# An antibody Fv against ribosomal protein eL31

## The starting complex

The starting design is an antibody Fv that sits across a largely helical, positively charged face of its target, the large ribosomal subunit protein eL31 from the TACK group of archaea. Every structure and outcome here is a computed prediction, untested by experiment.

Target: MEERLLVIPLKRAYYYTRWRRVEKAVKLLKEKVAKHMKAKEVKLSTAVNEALWSRGAQKPPRRLEVKAVKDEDGVVWVRLQSEETS

Starting design: VH: QVQLVQSGAEVKKPGSSVKVSCKASGGTSDDVEYSWVRQAPGQGLEWMGGITPIYGRANYAQKFQGRVTITADESTSTAYMELSSLRSEDTAVYYCARQEVDDDDDDDDSDPVEIIWGQGTTVTVSS VL: QSALTQPASVSASPGQSITISCTGTSSQFRDDGLVSWYQQHPGKAPKLLIFDVDLRPSGVSHRFSGSKSGNTASLTISGLQAEDEADYYCSSGEGIIPAVFGTGTKVTVL

Residues are numbered sequentially along each chain, not by an antibody scheme. Target Y15 lies between the two antibody chains, surrounded by heavy-chain V101, P112 and V113 and light-chain L34, F51 and D52. Heavy-chain T52, Y55 and R57 cover target W19. Acidic side chains form salt bridges around these aromatics, while the aspartate-rich CDR-H3 reaches along the target helix bearing K27 and K32.

Each variant is compared with the parent sequence, the best design up to that point, and its mutations are discarded unless stated otherwise.

## Light-chain contacts and the surroundings of target Y15

Light-chain F51W enlarges a framework residue that rests against target Y15. The modeled complex suggests that the mutation greatly loosens binding. The variant cannot be placed reliably on the target, so its contacts are unknown, but the larger indole may crowd the enclosure around the tyrosine.

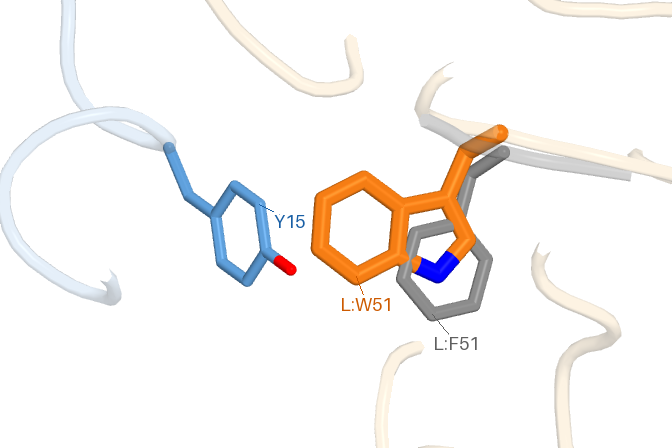
Light-chain F51W beside target Y15, overlaid on the parent pose, with the old side chain gray, the new one orange and target residues blue. Here and below, any dashes link polar atoms that lie close in one sampled model; the text goes by what most predictions agree on, which may be fewer bonds.

Light-chain R30W replaces an arginine that touches target R18 and lies close to the like charges of both R18 and K59. With the tryptophan present, the hold on the target is predicted to loosen. No dependable pose emerges to explain this. Any relief of repulsion is perhaps outweighed by a bulky ring in polar surroundings.

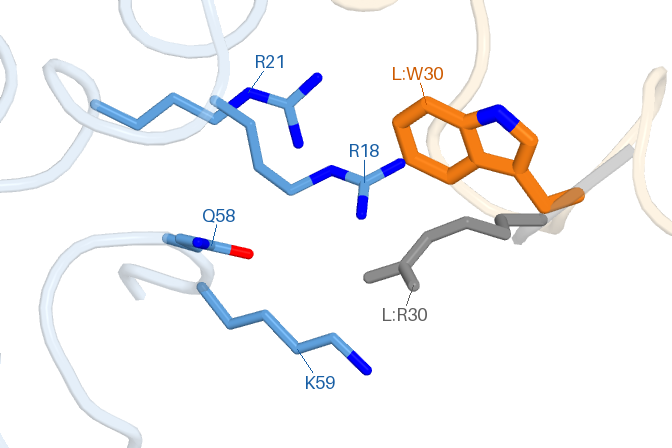
Light-chain R30W with target R18, R21, Q58 and K59.

Heavy-chain D102E/D105G is combined with light-chain D52N/L55D. In the parent, heavy-chain D102 hydrogen-bonds through its backbone to target R12, and D105 pairs with target K32. Light-chain D52 pairs with target K11 and hydrogen-bonds to target Y15, which light-chain L55 only grazes. Predicted recognition is poorer in this variant, and its binding geometry is uncertain. Removing two salt-bridging carboxylates is a plausible cause, although no mutation is isolated.

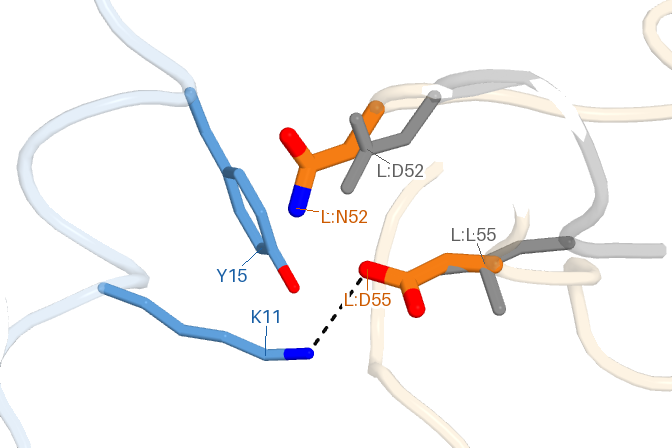
Light-chain D52N/L55D with target K11 and Y15.

Heavy-chain D31E/T52I/P112L comes with light-chain I96V. Heavy-chain D31 forms salt bridges with target R20 and K24, T52 lies against target W19 and R20, and P112 against target R12 and Y15. Light-chain I96 shares a backbone hydrogen bond with target Y15. With these mutations, affinity is expected to fall sharply. The complex has no well-defined arrangement, and the larger heavy-chain side chains may disturb a close fit, but none can be singled out.

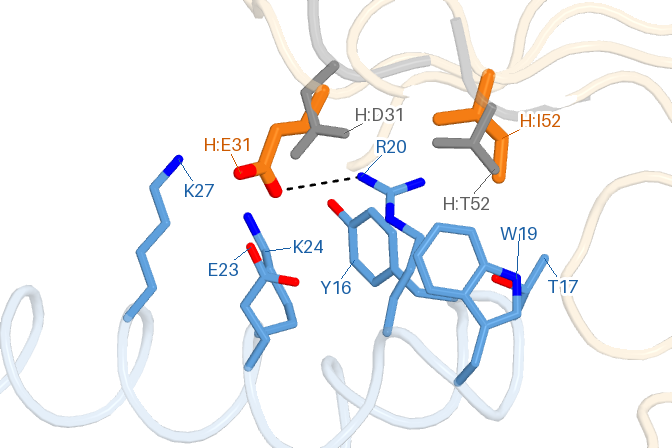
Heavy-chain D31E/T52I near target residues including W19, R20 and K24.

## CDR-H3 along the target helix

Heavy-chain D103G removes a side chain that hydrogen-bonds to target Y16 and pairs with target K27, while lying near the like charge of target E31. Relative to the parent sequence, the computed interaction is weaker, with no reliable pose. Glycine probably gives up these bonds without replacing them, and may make the loop more flexible.

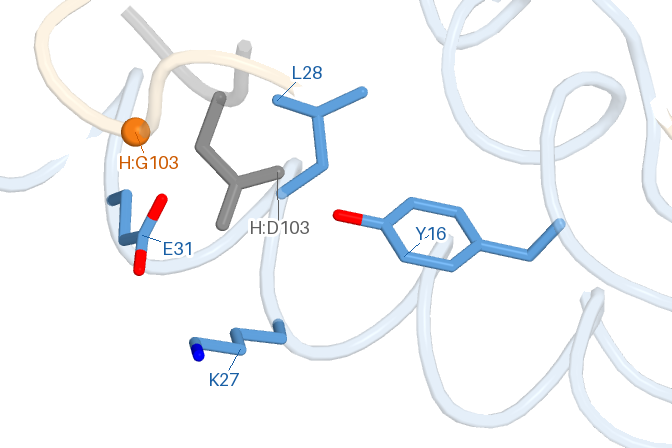
Heavy-chain D103G with target Y16, K27, L28 and E31.

Heavy-chain D106H replaces an aspartate that forms a salt bridge with target K35. The mutant is predicted to bind about as well as the parent sequence. The histidine finds no lasting partner, while heavy-chain V101 gains contact with target R12. The salt bridge therefore appears dispensable.

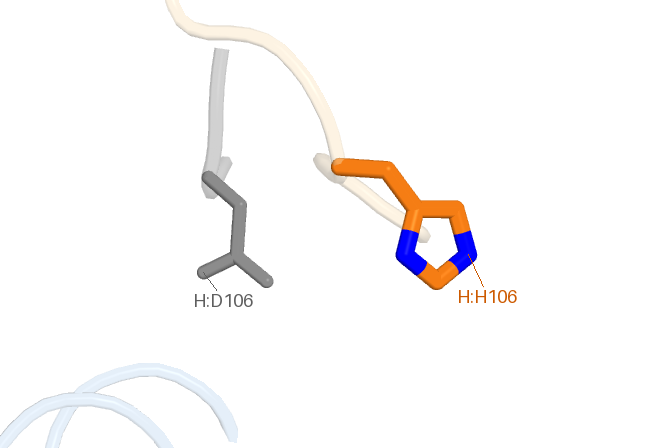
Heavy-chain D106H, with the parent overlaid on the variant's pose.

Heavy-chain D103L puts a hydrophobic side chain in place of the aspartate bonded to target Y16 and K27. The modeled complex suggests tighter binding, and this variant becomes the parent sequence. The leucine nestles among target R12, Y16, K24, K27 and L28, and light-chain E94 gains a hydrogen bond to the backbone of target R18. Although this patch is charged, its tyrosine, its leucine and the aliphatic stems of its basic residues offer nonpolar surface. Glycine also removes the charge near target E31 yet fares worse, so the gain likely depends on filling this space.

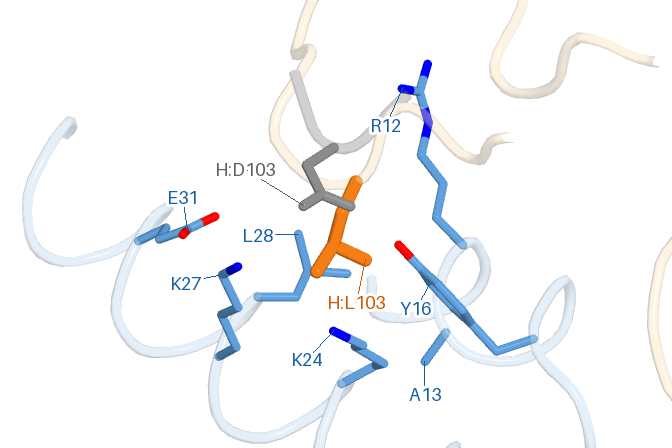
Heavy-chain D103L among target residues including R12, Y16, K24, K27 and L28.

## CDR-H2 and the length of CDR-H3

Heavy-chain T52V exchanges a hydroxyl for a methyl on a residue touching target W19. With the valine present, the predicted hold on the target stays about the same. It contacts both target W19 and R20, but light-chain E94 loses its contact with target T17 and its hydrogen bond to the R18 backbone. These changes may offset each other.

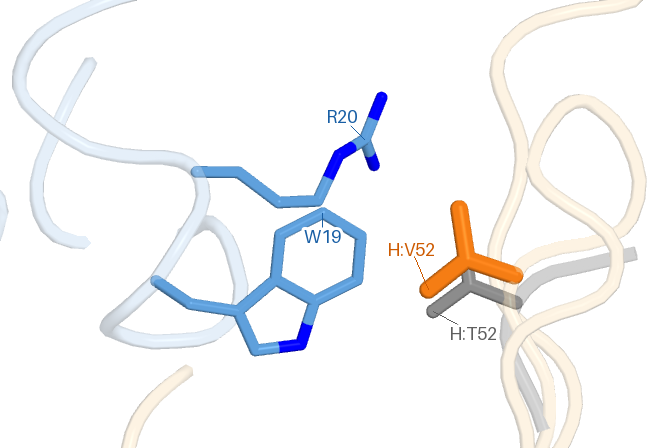
Heavy-chain T52V with target W19 and R20.

Heavy-chain Q99Y alters a glutamine that bonds to the backbone of target Y15 in the starting design but has no persistent contact in the current parent. Predicted recognition is essentially unchanged. The tyrosine also fails to engage the target, which may explain the indifference, and light-chain E94 loses contact with target T17.

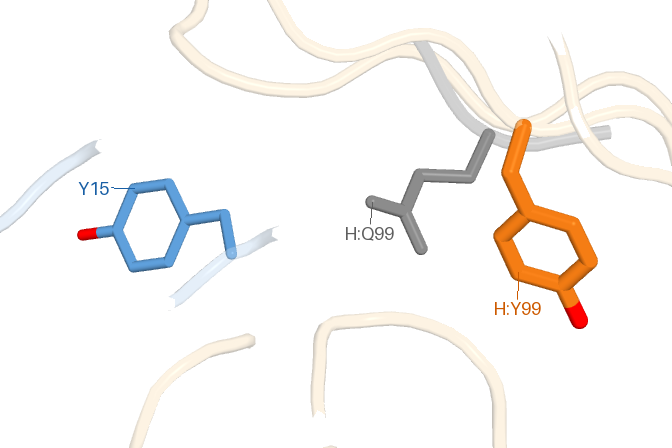
Heavy-chain Q99Y with target Y15.

Heavy-chain D108E lengthens an acidic residue with no regular partner on the target. Affinity is expected to stay put. The glutamate keeps the charge and likewise remains unengaged, and a new contact between light-chain I96 and target Y15 brings no evident benefit.

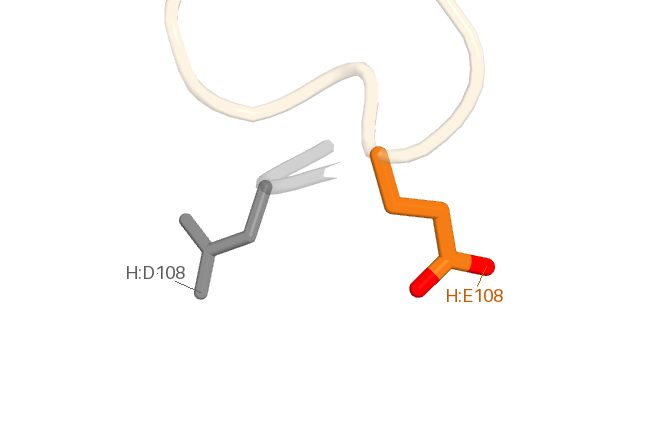
Heavy-chain D108E, with the parent overlaid on the variant's pose.

Heavy-chain Q99Y/D104T/D105S is combined with light-chain I97M. Of the old residues, only heavy-chain D105 consistently touches the target, at R12. The computed interaction is stronger, and all four mutations enter the parent sequence. Heavy-chain T104 lies against target L28 and E31 and hydrogen-bonds to E31, while heavy-chain S105 hydrogen-bonds to target R12. Both also bond through their backbones to target K32. The other two new residues make no lasting contact, and light-chain E94 loses interactions with target T17 and R18. Small, neutral polar residues plausibly approach target E31 more easily than aspartates do, though the credit belongs to the set.

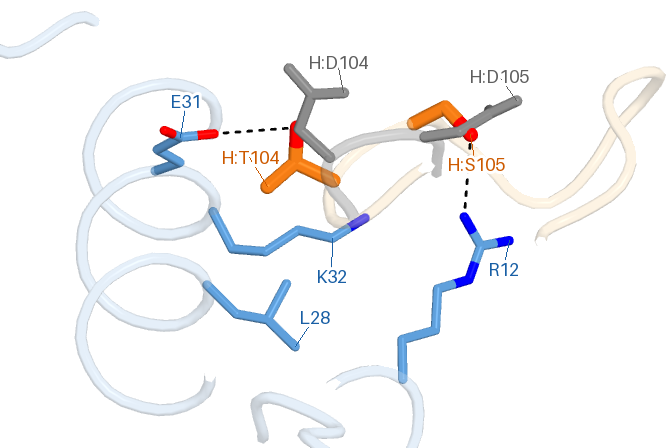
Heavy-chain D104T/D105S with target R12, L28, E31 and K32.

Heavy-chain L103D/T104D/P112N comes with light-chain G33D. Heavy-chain L103 currently touches target R12, K24, K27 and L28, T104 engages target L28, E31 and K32, and P112 rests on target R12 and Y15. Light-chain G33 has no stable contact. The mutant is predicted to bind less avidly than the parent sequence. Heavy-chain D103 only brushes target R12 and Y16, while heavy-chain D104 and N112 disengage. Hydrogen bonds from heavy-chain S105 to target K32 and from light-chain D52 to target Y15 also disappear. Light-chain D33 and E94 gain salt bridges with target R18, but these apparently cannot repay the lost CDR-H3 packing.

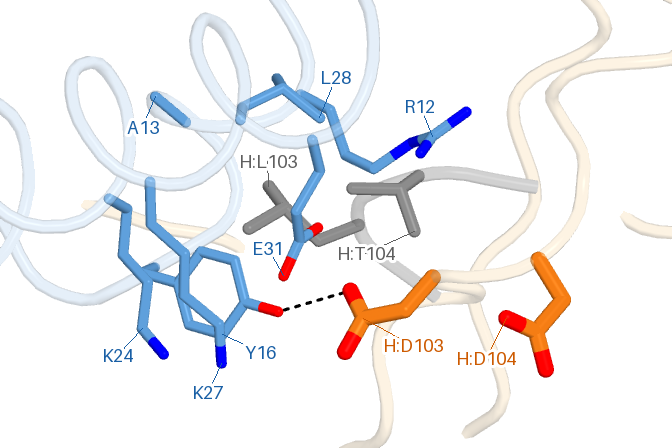
Heavy-chain L103D/T104D near target residues including R12, Y16, L28 and E31.

## The light-chain loops near target R18 and R21

Light-chain D32V replaces an aspartate that forms salt bridges with target R18 and R21 and also touches target Y14 and K59. The modeled complex suggests little change in binding. The valine rests on target Y14 and R21. Meanwhile, light-chain E94 pairs with target R18, and new backbone hydrogen bonds run from light-chain D31 to target R62 and from heavy-chain S105 to target R12. These may compensate for the missing carboxylate.

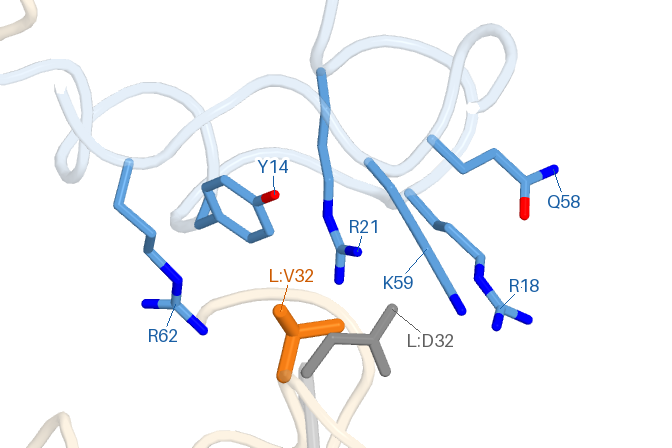
Light-chain D32V with target Y14, R18, R21, Q58, K59 and R62.

Heavy-chain D31P is combined with light-chain L34F/L55P/G95R. Heavy-chain D31 pairs with target R20 and K24. Light-chain L34 rests on target Y15, L55 skims target K11 and Y15, and G95 lightly meets the target stretch from Y14 to T17. With these mutations present, the hold on the target is predicted to loosen greatly, and no trustworthy pose remains. Crowding near target Y15, a less favorable charge and proline-induced strain are all possible causes that this variant cannot separate.

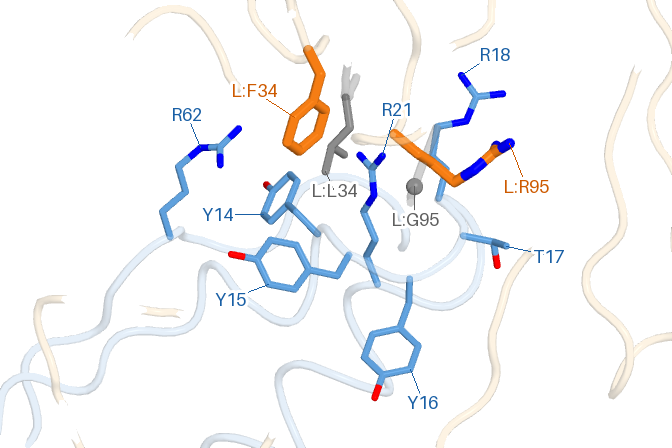
Light-chain L34F/G95R with target Y14 through R18, R21 and R62.

## CDR-H2 at target W19

Heavy-chain T52V is now made in a parent whose threonine touches target R20. Predicted recognition is better, and the variant becomes the parent sequence. The valine contacts both target W19 and R20, and heavy-chain E33 gains a hydrogen bond to the backbone of target T17. A nonpolar side chain of threonine's shape plausibly suits the indole and the arginine stem. Because the same mutation is neutral in the earlier parent, its benefit seems to depend on the rest of the interface.

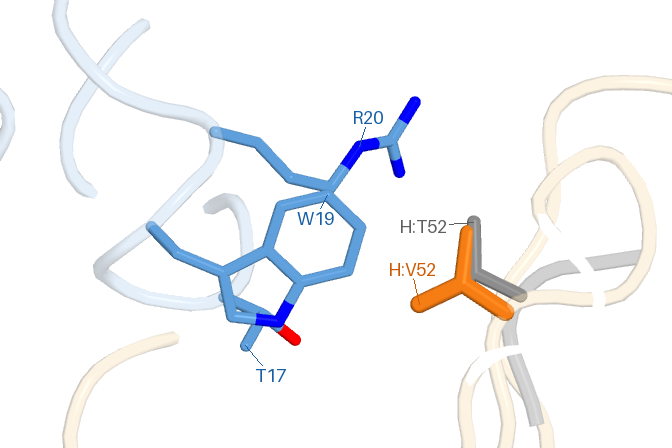
Heavy-chain T52V with target T17, W19 and R20.

Heavy-chain R57I replaces an arginine lying against target W19. Affinity is expected to remain about level, so the arginine stays. Isoleucine touches the same tryptophan, which suggests that this contact does not need a positive charge.

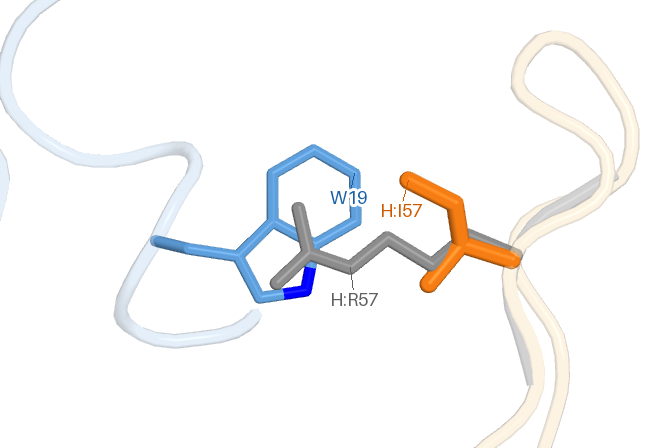
Heavy-chain R57I with target W19.

## The complete interface

The best design carries heavy-chain T52V/Q99Y/D103L/D104T/D105S and light-chain I97M. Its predicted binding is far better than that of the starting design, although confidence in the modeled interface is only moderate.

Final design: VH: QVQLVQSGAEVKKPGSSVKVSCKASGGTSDDVEYSWVRQAPGQGLEWMGGIVPIYGRANYAQKFQGRVTITADESTSTAYMELSSLRSEDTAVYYCARYEVDLTSDDDDSDPVEIIWGQGTTVTVSS VL: QSALTQPASVSASPGQSITISCTGTSSQFRDDGLVSWYQQHPGKAPKLLIFDVDLRPSGVSHRFSGSKSGNTASLTISGLQAEDEADYYCSSGEGIMPAVFGTGTKVTVL

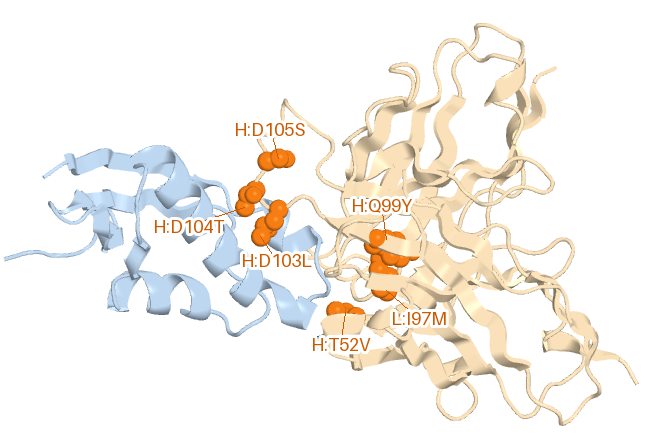
The final complex, with the target pale blue, the binder pale orange and side chains that differ from the start as orange spheres.

The predictions favor close packing around target Y15 and W19, bordered by acidic residues. Heavy-chain V101, P112 and V113 and light-chain L34, F51 and D52 enclose the tyrosine. Heavy-chain V52, Y55 and R57 cover the tryptophan, with valine preferred at 52 only in the later background. Heavy-chain D31 and E33 pair with target R20, light-chain D52 with target K11, and light-chain D32 and E94 with target R18, although light-chain position 32 also tolerates valine.

Despite the target's positive charge, the predictions favor a less acidic CDR-H3 along the helix bearing target L28 and E31. Heavy-chain position 103 does best with hydrophobic leucine, and positions 104 and 105 probably suit small, neutral hydrogen-bonding residues. The predictions disfavor glycine at heavy-chain 103, tryptophan at light-chain 30 or 51, and combinations that add bulk around target Y15 or remove the carboxylates facing target K11 or R20.